Mutations in a minibinder against a bacterial DUF6265 domain-containing protein

The target was a DUF6265 domain-containing protein from bacteria.

Target sequence: MKSIFILLFCFSISCNAQNTLKLAKGEESPKATLEDVSWISGHWKGEAFGGIAEEIWSPPLGDSMMFVFKLVADGKVQFYEIGHIQQTERTLILQLKHFHGSLKGWEEKDDTVDFKLVKIEDNRAYFEGFTVEKISANEINMYVVIGHEDGTSEEAKFNYKRVE

Starting binder sequence: GLRNFMFYWLLFLQPYPDAEARTAFYDFLQALGNAESREDERAVIRDFLERARGILARLREEMPGFTPQQQEALNGLIAAYEKFTREFRASE

Predicted structure:
Amino acid sequence: MKSIFILLFCFSISCNAQNTLKLAKGEESPKATLEDVSWISGHWKGEAFGGIAEEIWSPPLGDSMMFVFKLVADGKVQFYEIGHIQQTERTLILQLKHFHGSLKGWEEKDDTVDFKLVKIEDNRAYFEGFTVEKISANEINMYVVIGHEDGTSEEAKFNYKRVE
Amino acid sequence: GLRNFMFYWLLFLQPYPDAEARTAFYDFLQALGNAESREDERAVIRDFLERARGILARLREEMPGFTPQQQEALNGLIAAYEKFTREFRASE
Repeated sequence: MKSIFILLFCFSISCNAQNTLKLAKGEESPKATLEDVSWISGHWKGEAFGGIAEEIWSPPLGDSMMFVFKLVADGKVQFYEIGHIQQTERTLILQLKHFHGSLKGWEEKDDTVDFKLVKIEDNRAYFEGFTVEKISANEINMYVVIGHEDGTSEEAKFNYKRVE
Repeated sequence: GLRNFMFYWLLFLQPYPDAEARTAFYDFLQALGNAESREDERAVIRDFLERARGILARLREEMPGFTPQQQEALNGLIAAYEKFTREFRASE
């Protein structure tokens, strides 16, 4: 019994190594509404990157769920993200920009970082290279891919707990 | 580019938040955000690349004691550092 249990546990851990998806070439985002992701709404904090990540998501209003993110380390904000999940006619898109603590932008004025919807599951919303996972009412994970043009990529994980 | 290089530092600090690497990188982010011109930004980047070289050399020596995940993250950061350094110097 112990040996069988250990083998199953090890196999399960191995299966959790990849948490992000991309749309296949020619594949369209599935139909979805903001209600499908409204569980992301709230105030979240977690340890990340040797500091504290904090993220606040509004509930759906005006075909949008807006959010802000900050990373705090060494007593200072190291950077912000500002963005939203927007309801289009048939589907969702996640868009954001990065800012210094001074609110000086990283991206050009008219550029955004965009993540098209790939898939909705009971406890996961997959945007291209950005996945939000519901663990419980008070705990979520976020997974973000940082990719190179040469096809290599890395995945960062944020484990968040609800503040309120 | 610079953004991707910065994200590789974050990716490494996630599984292995080394105090010297963390401090150097966040000092760099603060200086970069406070730079007043492109010339100042380039000087900030140049100084960080010089500081990072020594830090990455130390971490590479320590890598045999890392977990496989930490080794993979450090190797990714070293590769990103070498690529970005070449691109930065070519633009000077």

None of these binders was made or assayed; all structures and binding effects are predictions.

The first candidate carried F7P, in binder helix 1, where Phe7 rested against the target's His98, Trp106 and Ile146. All told, the variant was predicted to bind far more weakly, and the starting sequence remained the working design. The variant could not be placed reliably on the target. Proline removes the aromatic ring and cannot donate a backbone hydrogen bond, so it probably disrupted both packing and helix.

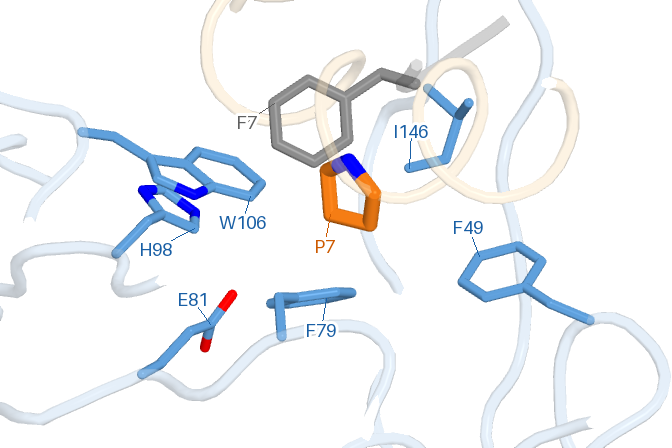
F7P, with the old side chain gray, the new one orange, and target residues including His98, Trp106 and Ile146 blue. Each close-up shows one of several predicted models, with close polar atoms joined by dashes; the description keeps to bonds found in a majority of the models.

Y26D changed helix 2, where Tyr26 hydrogen-bonded to the backbone of target Phe49 and lay against Leu71, Ala73 and Gln78. Predicted engagement of the target waned, and the mutation was dropped. Asp26 hydrogen-bonded to target Gln78 but sat near the negative Asp74. Lost packing and charge repulsion may both have contributed.

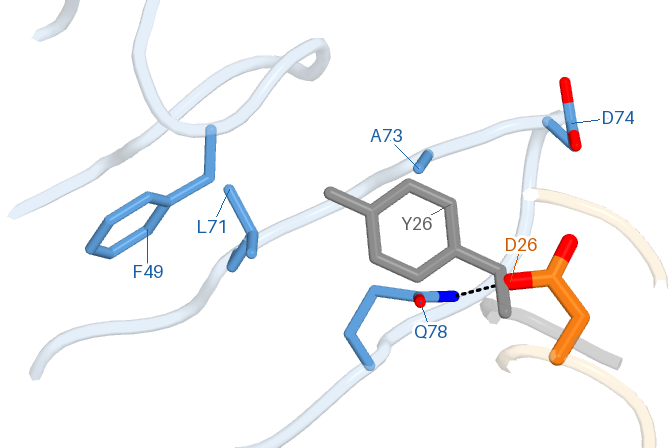
Y26D with target Phe49, Leu71, Ala73, Asp74 and Gln78.

Y26N replaced the same tyrosine with a neutral amide. Engineered into the working design, it loosened predicted binding, so Tyr26 stayed. Asn26 hydrogen-bonded to target Asp74 and Gln78 without reproducing the ring's packing. Charge alone therefore seemed not to explain the aspartate result, since both small polar residues gave up nonpolar contact.

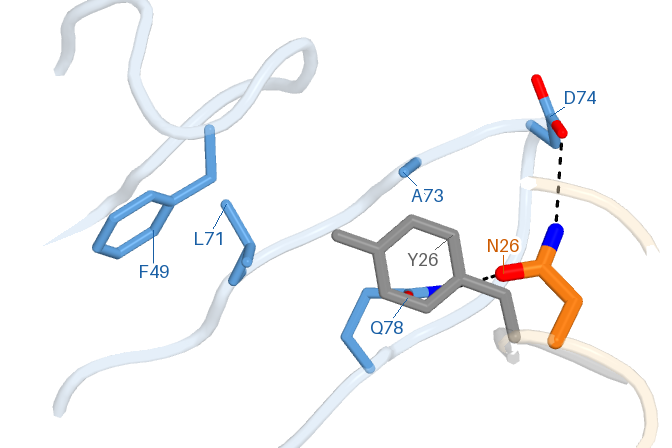
Y26N with target Phe49, Leu71, Ala73, Asp74 and Gln78.

E72R reversed a charge in helix 4, where Glu72 had no lasting contact with the target. The variant was predicted to bind more strongly and became the working design. Arg72 formed a salt bridge with Glu154 on a target strand, suggesting that a long, positive side chain suited this acidic spot.

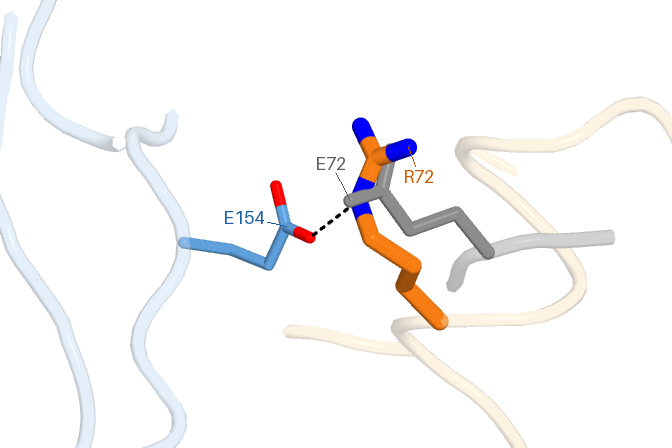
E72R with target Glu154.

R22E made the opposite reversal in helix 2, where Arg22 touched target Gly50 and formed a salt bridge with Asp74. Modelled engagement fell sharply, and the arginine was kept. Glu22 put a negative charge beside target Asp74, likely turning attraction into repulsion. The binder's Leu13 and Gln14 also each lost a contact with target Phe49.

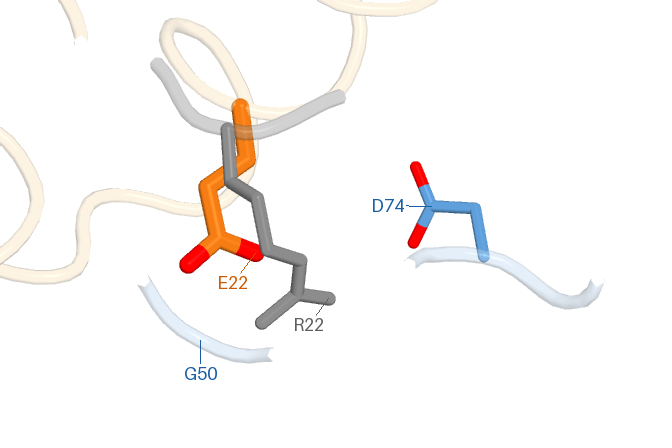
R22E with target Gly50 and Asp74.

P15F replaced a helix 1 proline that made no consistent target contact. The mutation tightened predicted binding and joined E72R in the working design. Phe15 settled against target Ala156, whose small side chain plausibly left room for a ring to cover nonpolar surface. Removing proline may also have helped the helix.

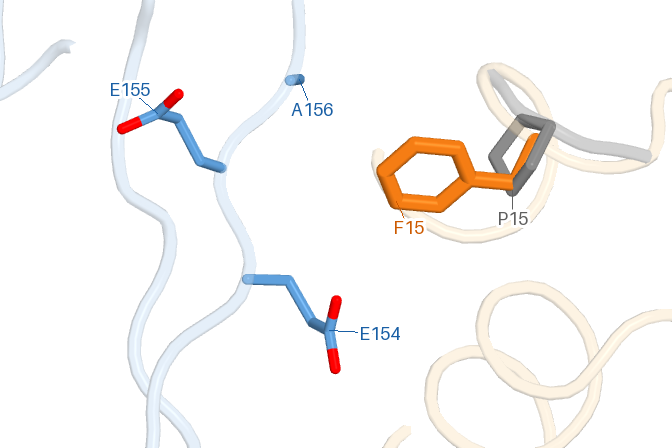
P15F with target Glu154, Glu155 and Ala156.

F7Y added a hydroxyl to binder Phe7, which at this stage contacted target His98 and Trp106. Overall, the variant was predicted to bind about as well, and Phe7 was retained. Tyr7 still lay against His98 and hydrogen-bonded to it, but no longer packed against Trp106. The gain and loss may have cancelled.

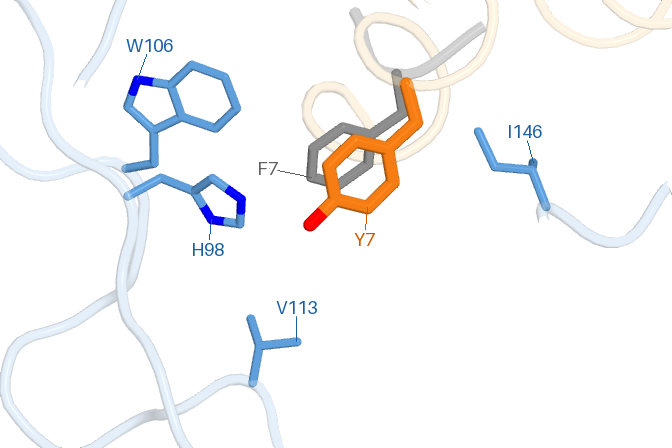
F7Y with target His98, Trp106, Val113 and Ile146.

Q69F placed a ring in helix 4, where Gln69 only grazed target Glu154 and Glu155. Computed engagement weakened, and the candidate was set aside. Phe69 merely brushed Glu154, so the mutation probably left a hydrophobic group exposed in acidic surroundings better suited to glutamine.

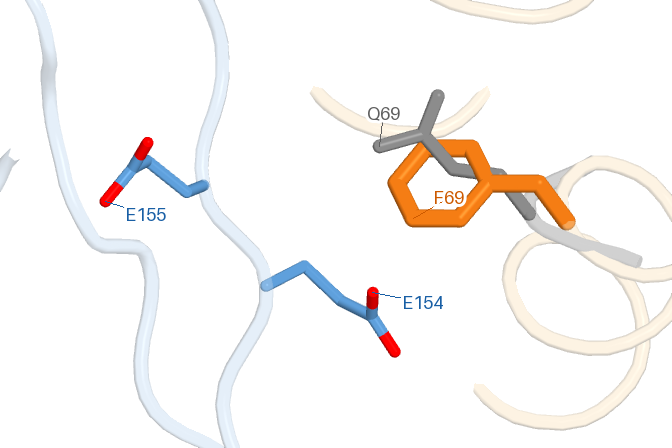
Q69F with target Glu154 and Glu155.

T23S removed a methyl group from Thr23 in helix 2, which lightly touched target Asp74. It left predicted binding essentially intact and was not carried forward. Ser23 made the same marginal contact, suggesting that the methyl contributed little.

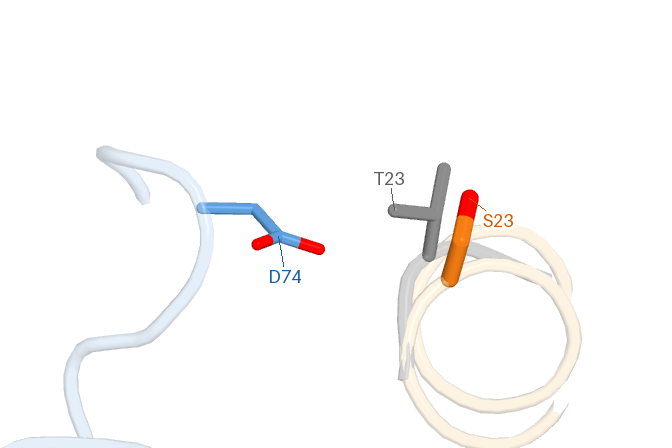
T23S with target Asp74.

Y8E altered helix 1, where Tyr8 then lay against target Gly147 and hydrogen-bonded to its backbone. The variant was predicted to bind more strongly, making E72R+P15F+Y8E the working design. Glu8 packed against target His148 and hydrogen-bonded to it, while binder Phe15 gained contact with target Glu154. A smaller polar side chain may have fitted more comfortably beside the histidine.

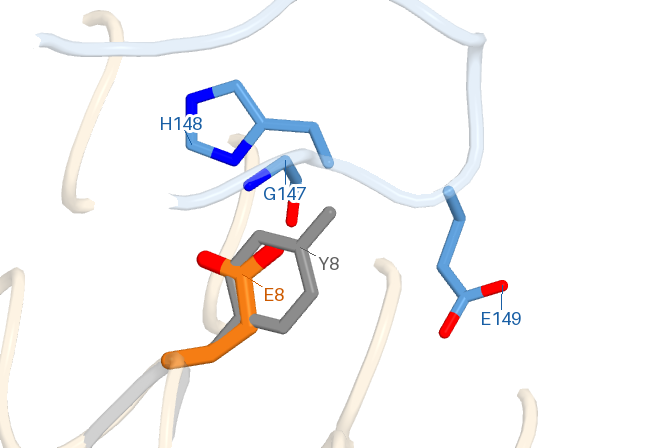
Y8E with target Gly147, His148 and Glu149.

E8N exchanged that glutamate, the partner of target His148, for a shorter, neutral residue. Predicted engagement persisted about unchanged, and Glu8 stayed. Asn8 hydrogen-bonded to both His148 and the Gly147 backbone, and binder Asn4 and Ala79 picked up contacts with target Glu149. The position apparently did not require a negative charge.

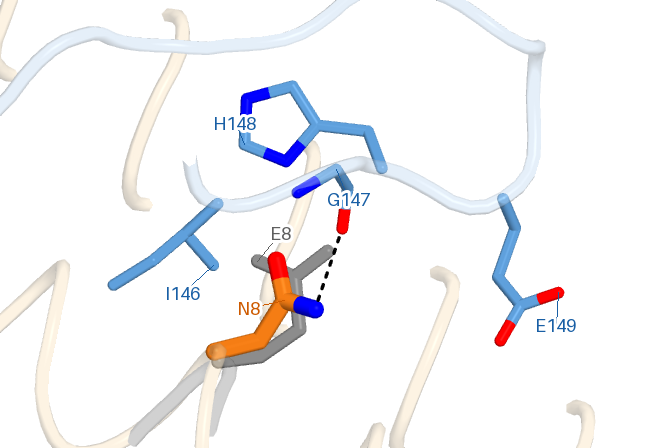
E8N with target Ile146, Gly147, His148 and Glu149.

Q14L changed helix 1, where Gln14 hydrogen-bonded to the backbones of target Phe49 and Lys157 and nestled against Phe49 and Phe158. The mutation greatly loosened predicted binding and was rejected. Leu14 touched both phenylalanines and added target Ala156, but its side chain could form neither hydrogen bond. Extra packing seemingly could not replace an amide bridging a target loop and strand.

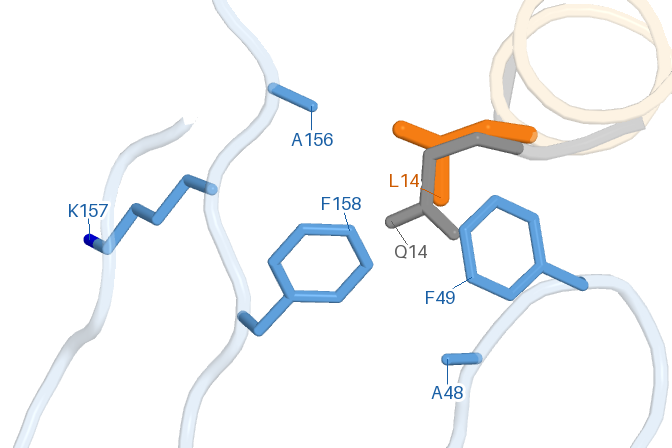
Q14L with target Phe49, Ala156, Lys157 and Phe158.

L29W enlarged Leu29 in helix 2, which leaned on target Gln78. The variant was predicted to bind far more weakly, so leucine remained. Trp29 reached target Phe79 and Trp106 and hydrogen-bonded to His100, but binder Arg3, Phe7 and Gly33 lost contacts with target Glu107, His98 and Ser102, respectively. The bulky indole probably made its own contacts by displacing others.

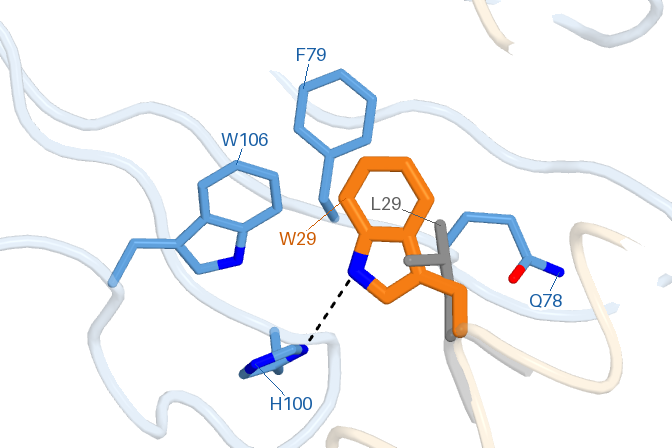
L29W with target Gln78, Phe79, His100 and Trp106.

A19E introduced a charge in helix 2, where Ala19 had no stable target partner. Modelled engagement held roughly steady, and the working design was unchanged. Glu19 found no partner either, as would be expected of a position outside the interface.

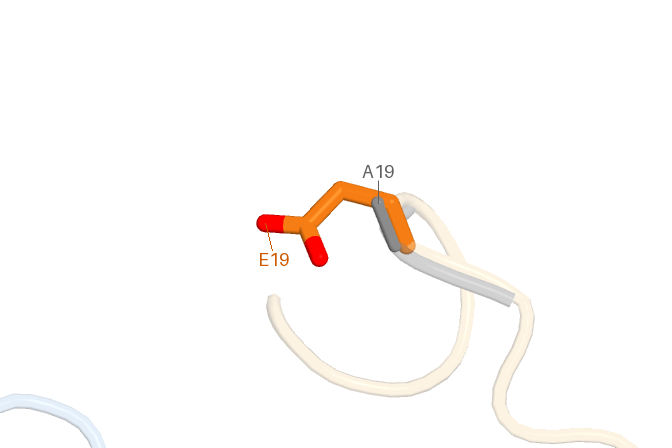
A19E, with no target residue near enough to draw.

E41Q neutralized Glu41 in helix 3, which had formed a salt bridge with target Lys104 in the starting model but by now only skimmed it. The mutation roughly preserved predicted binding and was not adopted. Gln41 made no persistent target contact, implying that this charge pair mattered little in the working design.

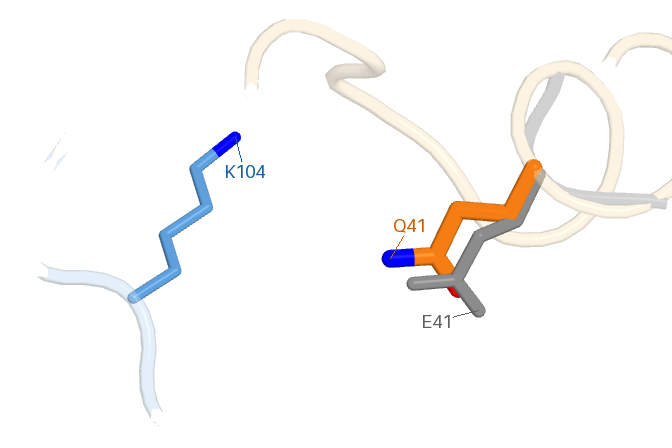
E41Q with target Lys104.

Y26V put a small hydrophobic residue in place of binder Tyr26, which still contacted target Leu71, Ala73, Gln78 and the Phe49 backbone. On balance, predicted binding was about the same, and tyrosine was kept. Val26 packed against target Ala73, Asp74, Lys76 and Gln78, while binder Thr23 gained a hydrogen bond to Asp74. Set beside aspartate and asparagine, valine suggested that nonpolar packing mattered more here than the ring or its hydroxyl.

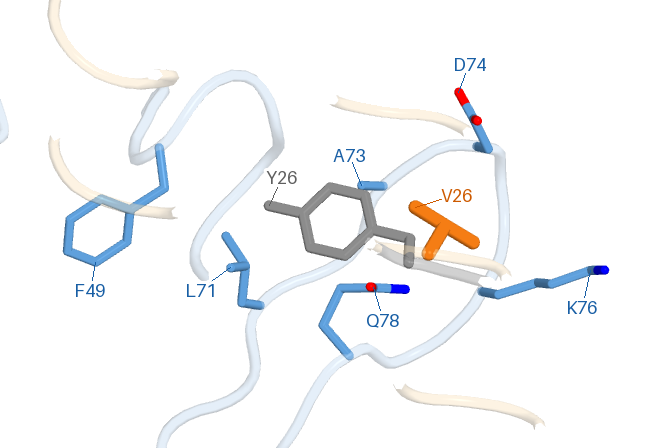
Y26V with target Phe49, Leu71, Ala73, Asp74, Lys76 and Gln78.

L13F enlarged Leu13 in helix 1, which sat against target Phe49. Predicted engagement dropped steeply, and the mutation was discarded. Phe13 held no regular contact with the target, and packing shifted along the helix, with binder Glu8 and Leu11 changing partners. The rigid ring may not have fitted where leucine did, although the contacts do not fully explain so large a loss.

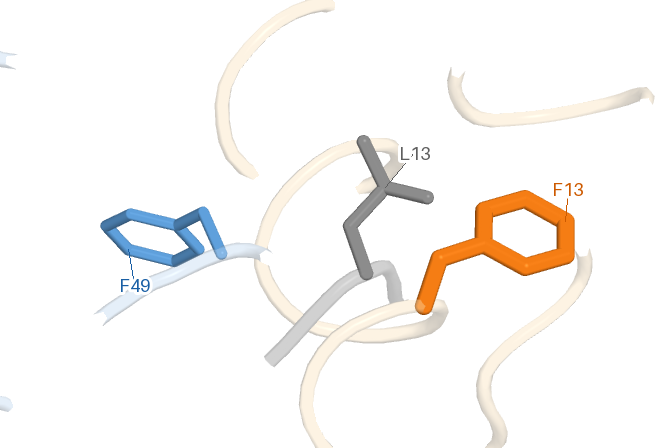
L13F with target Phe49.

The best design overall was Y8E+P15F+E72R. It was predicted to bind far more strongly than the starting binder, with a confidently modelled interface.

Final binder sequence: GLRNFMFEWLLFLQFYPDAEARTAFYDFLQALGNAESREDERAVIRDFLERARGILARLREEMPGFTPQQQRALNGLIAAYEKFTREFRASE

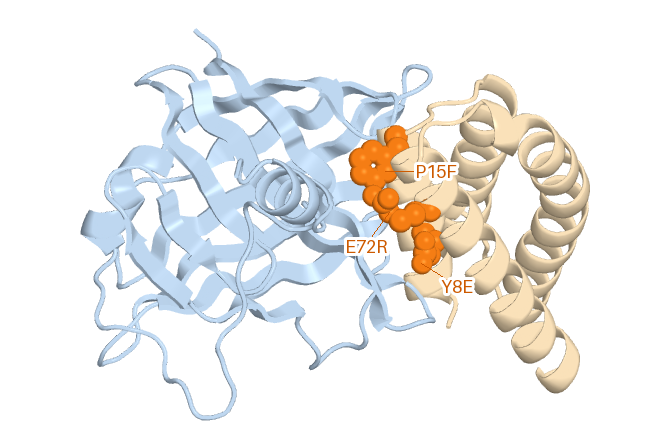
The final complex, with the target pale blue, the binder pale orange, and the side chains of Y8E+P15F+E72R as orange spheres.

The predictions favor an interface carried by binder helices 1 and 2, with support from helix 4. In helix 1, they favor an aromatic residue at position 7 against target His98, glutamate or asparagine at 8 to hydrogen-bond with His148, and leucine at 13 against Phe49. Position 14 does better with glutamine, which links the backbones of target Phe49 and Lys157, and position 15 with phenylalanine over target Ala156. In helix 2, they favor arginine at 22 opposite target Asp74, tyrosine or valine at 26 against Ala73 and Gln78, and leucine at 29. Arginine at binder position 72 adds a salt bridge to target Glu154, while positions 19, 23 and 41 tolerated the changes tried.

The predictions argue against proline at binder position 7, acidic side chains beside target Asp74, small polar residues at binder position 26, and trading the hydrogen bonds at 14 for hydrophobic contact. They also disfavor large rings where leucine already fits, as at 13 and 29, or where there is little to pack against, as at 69.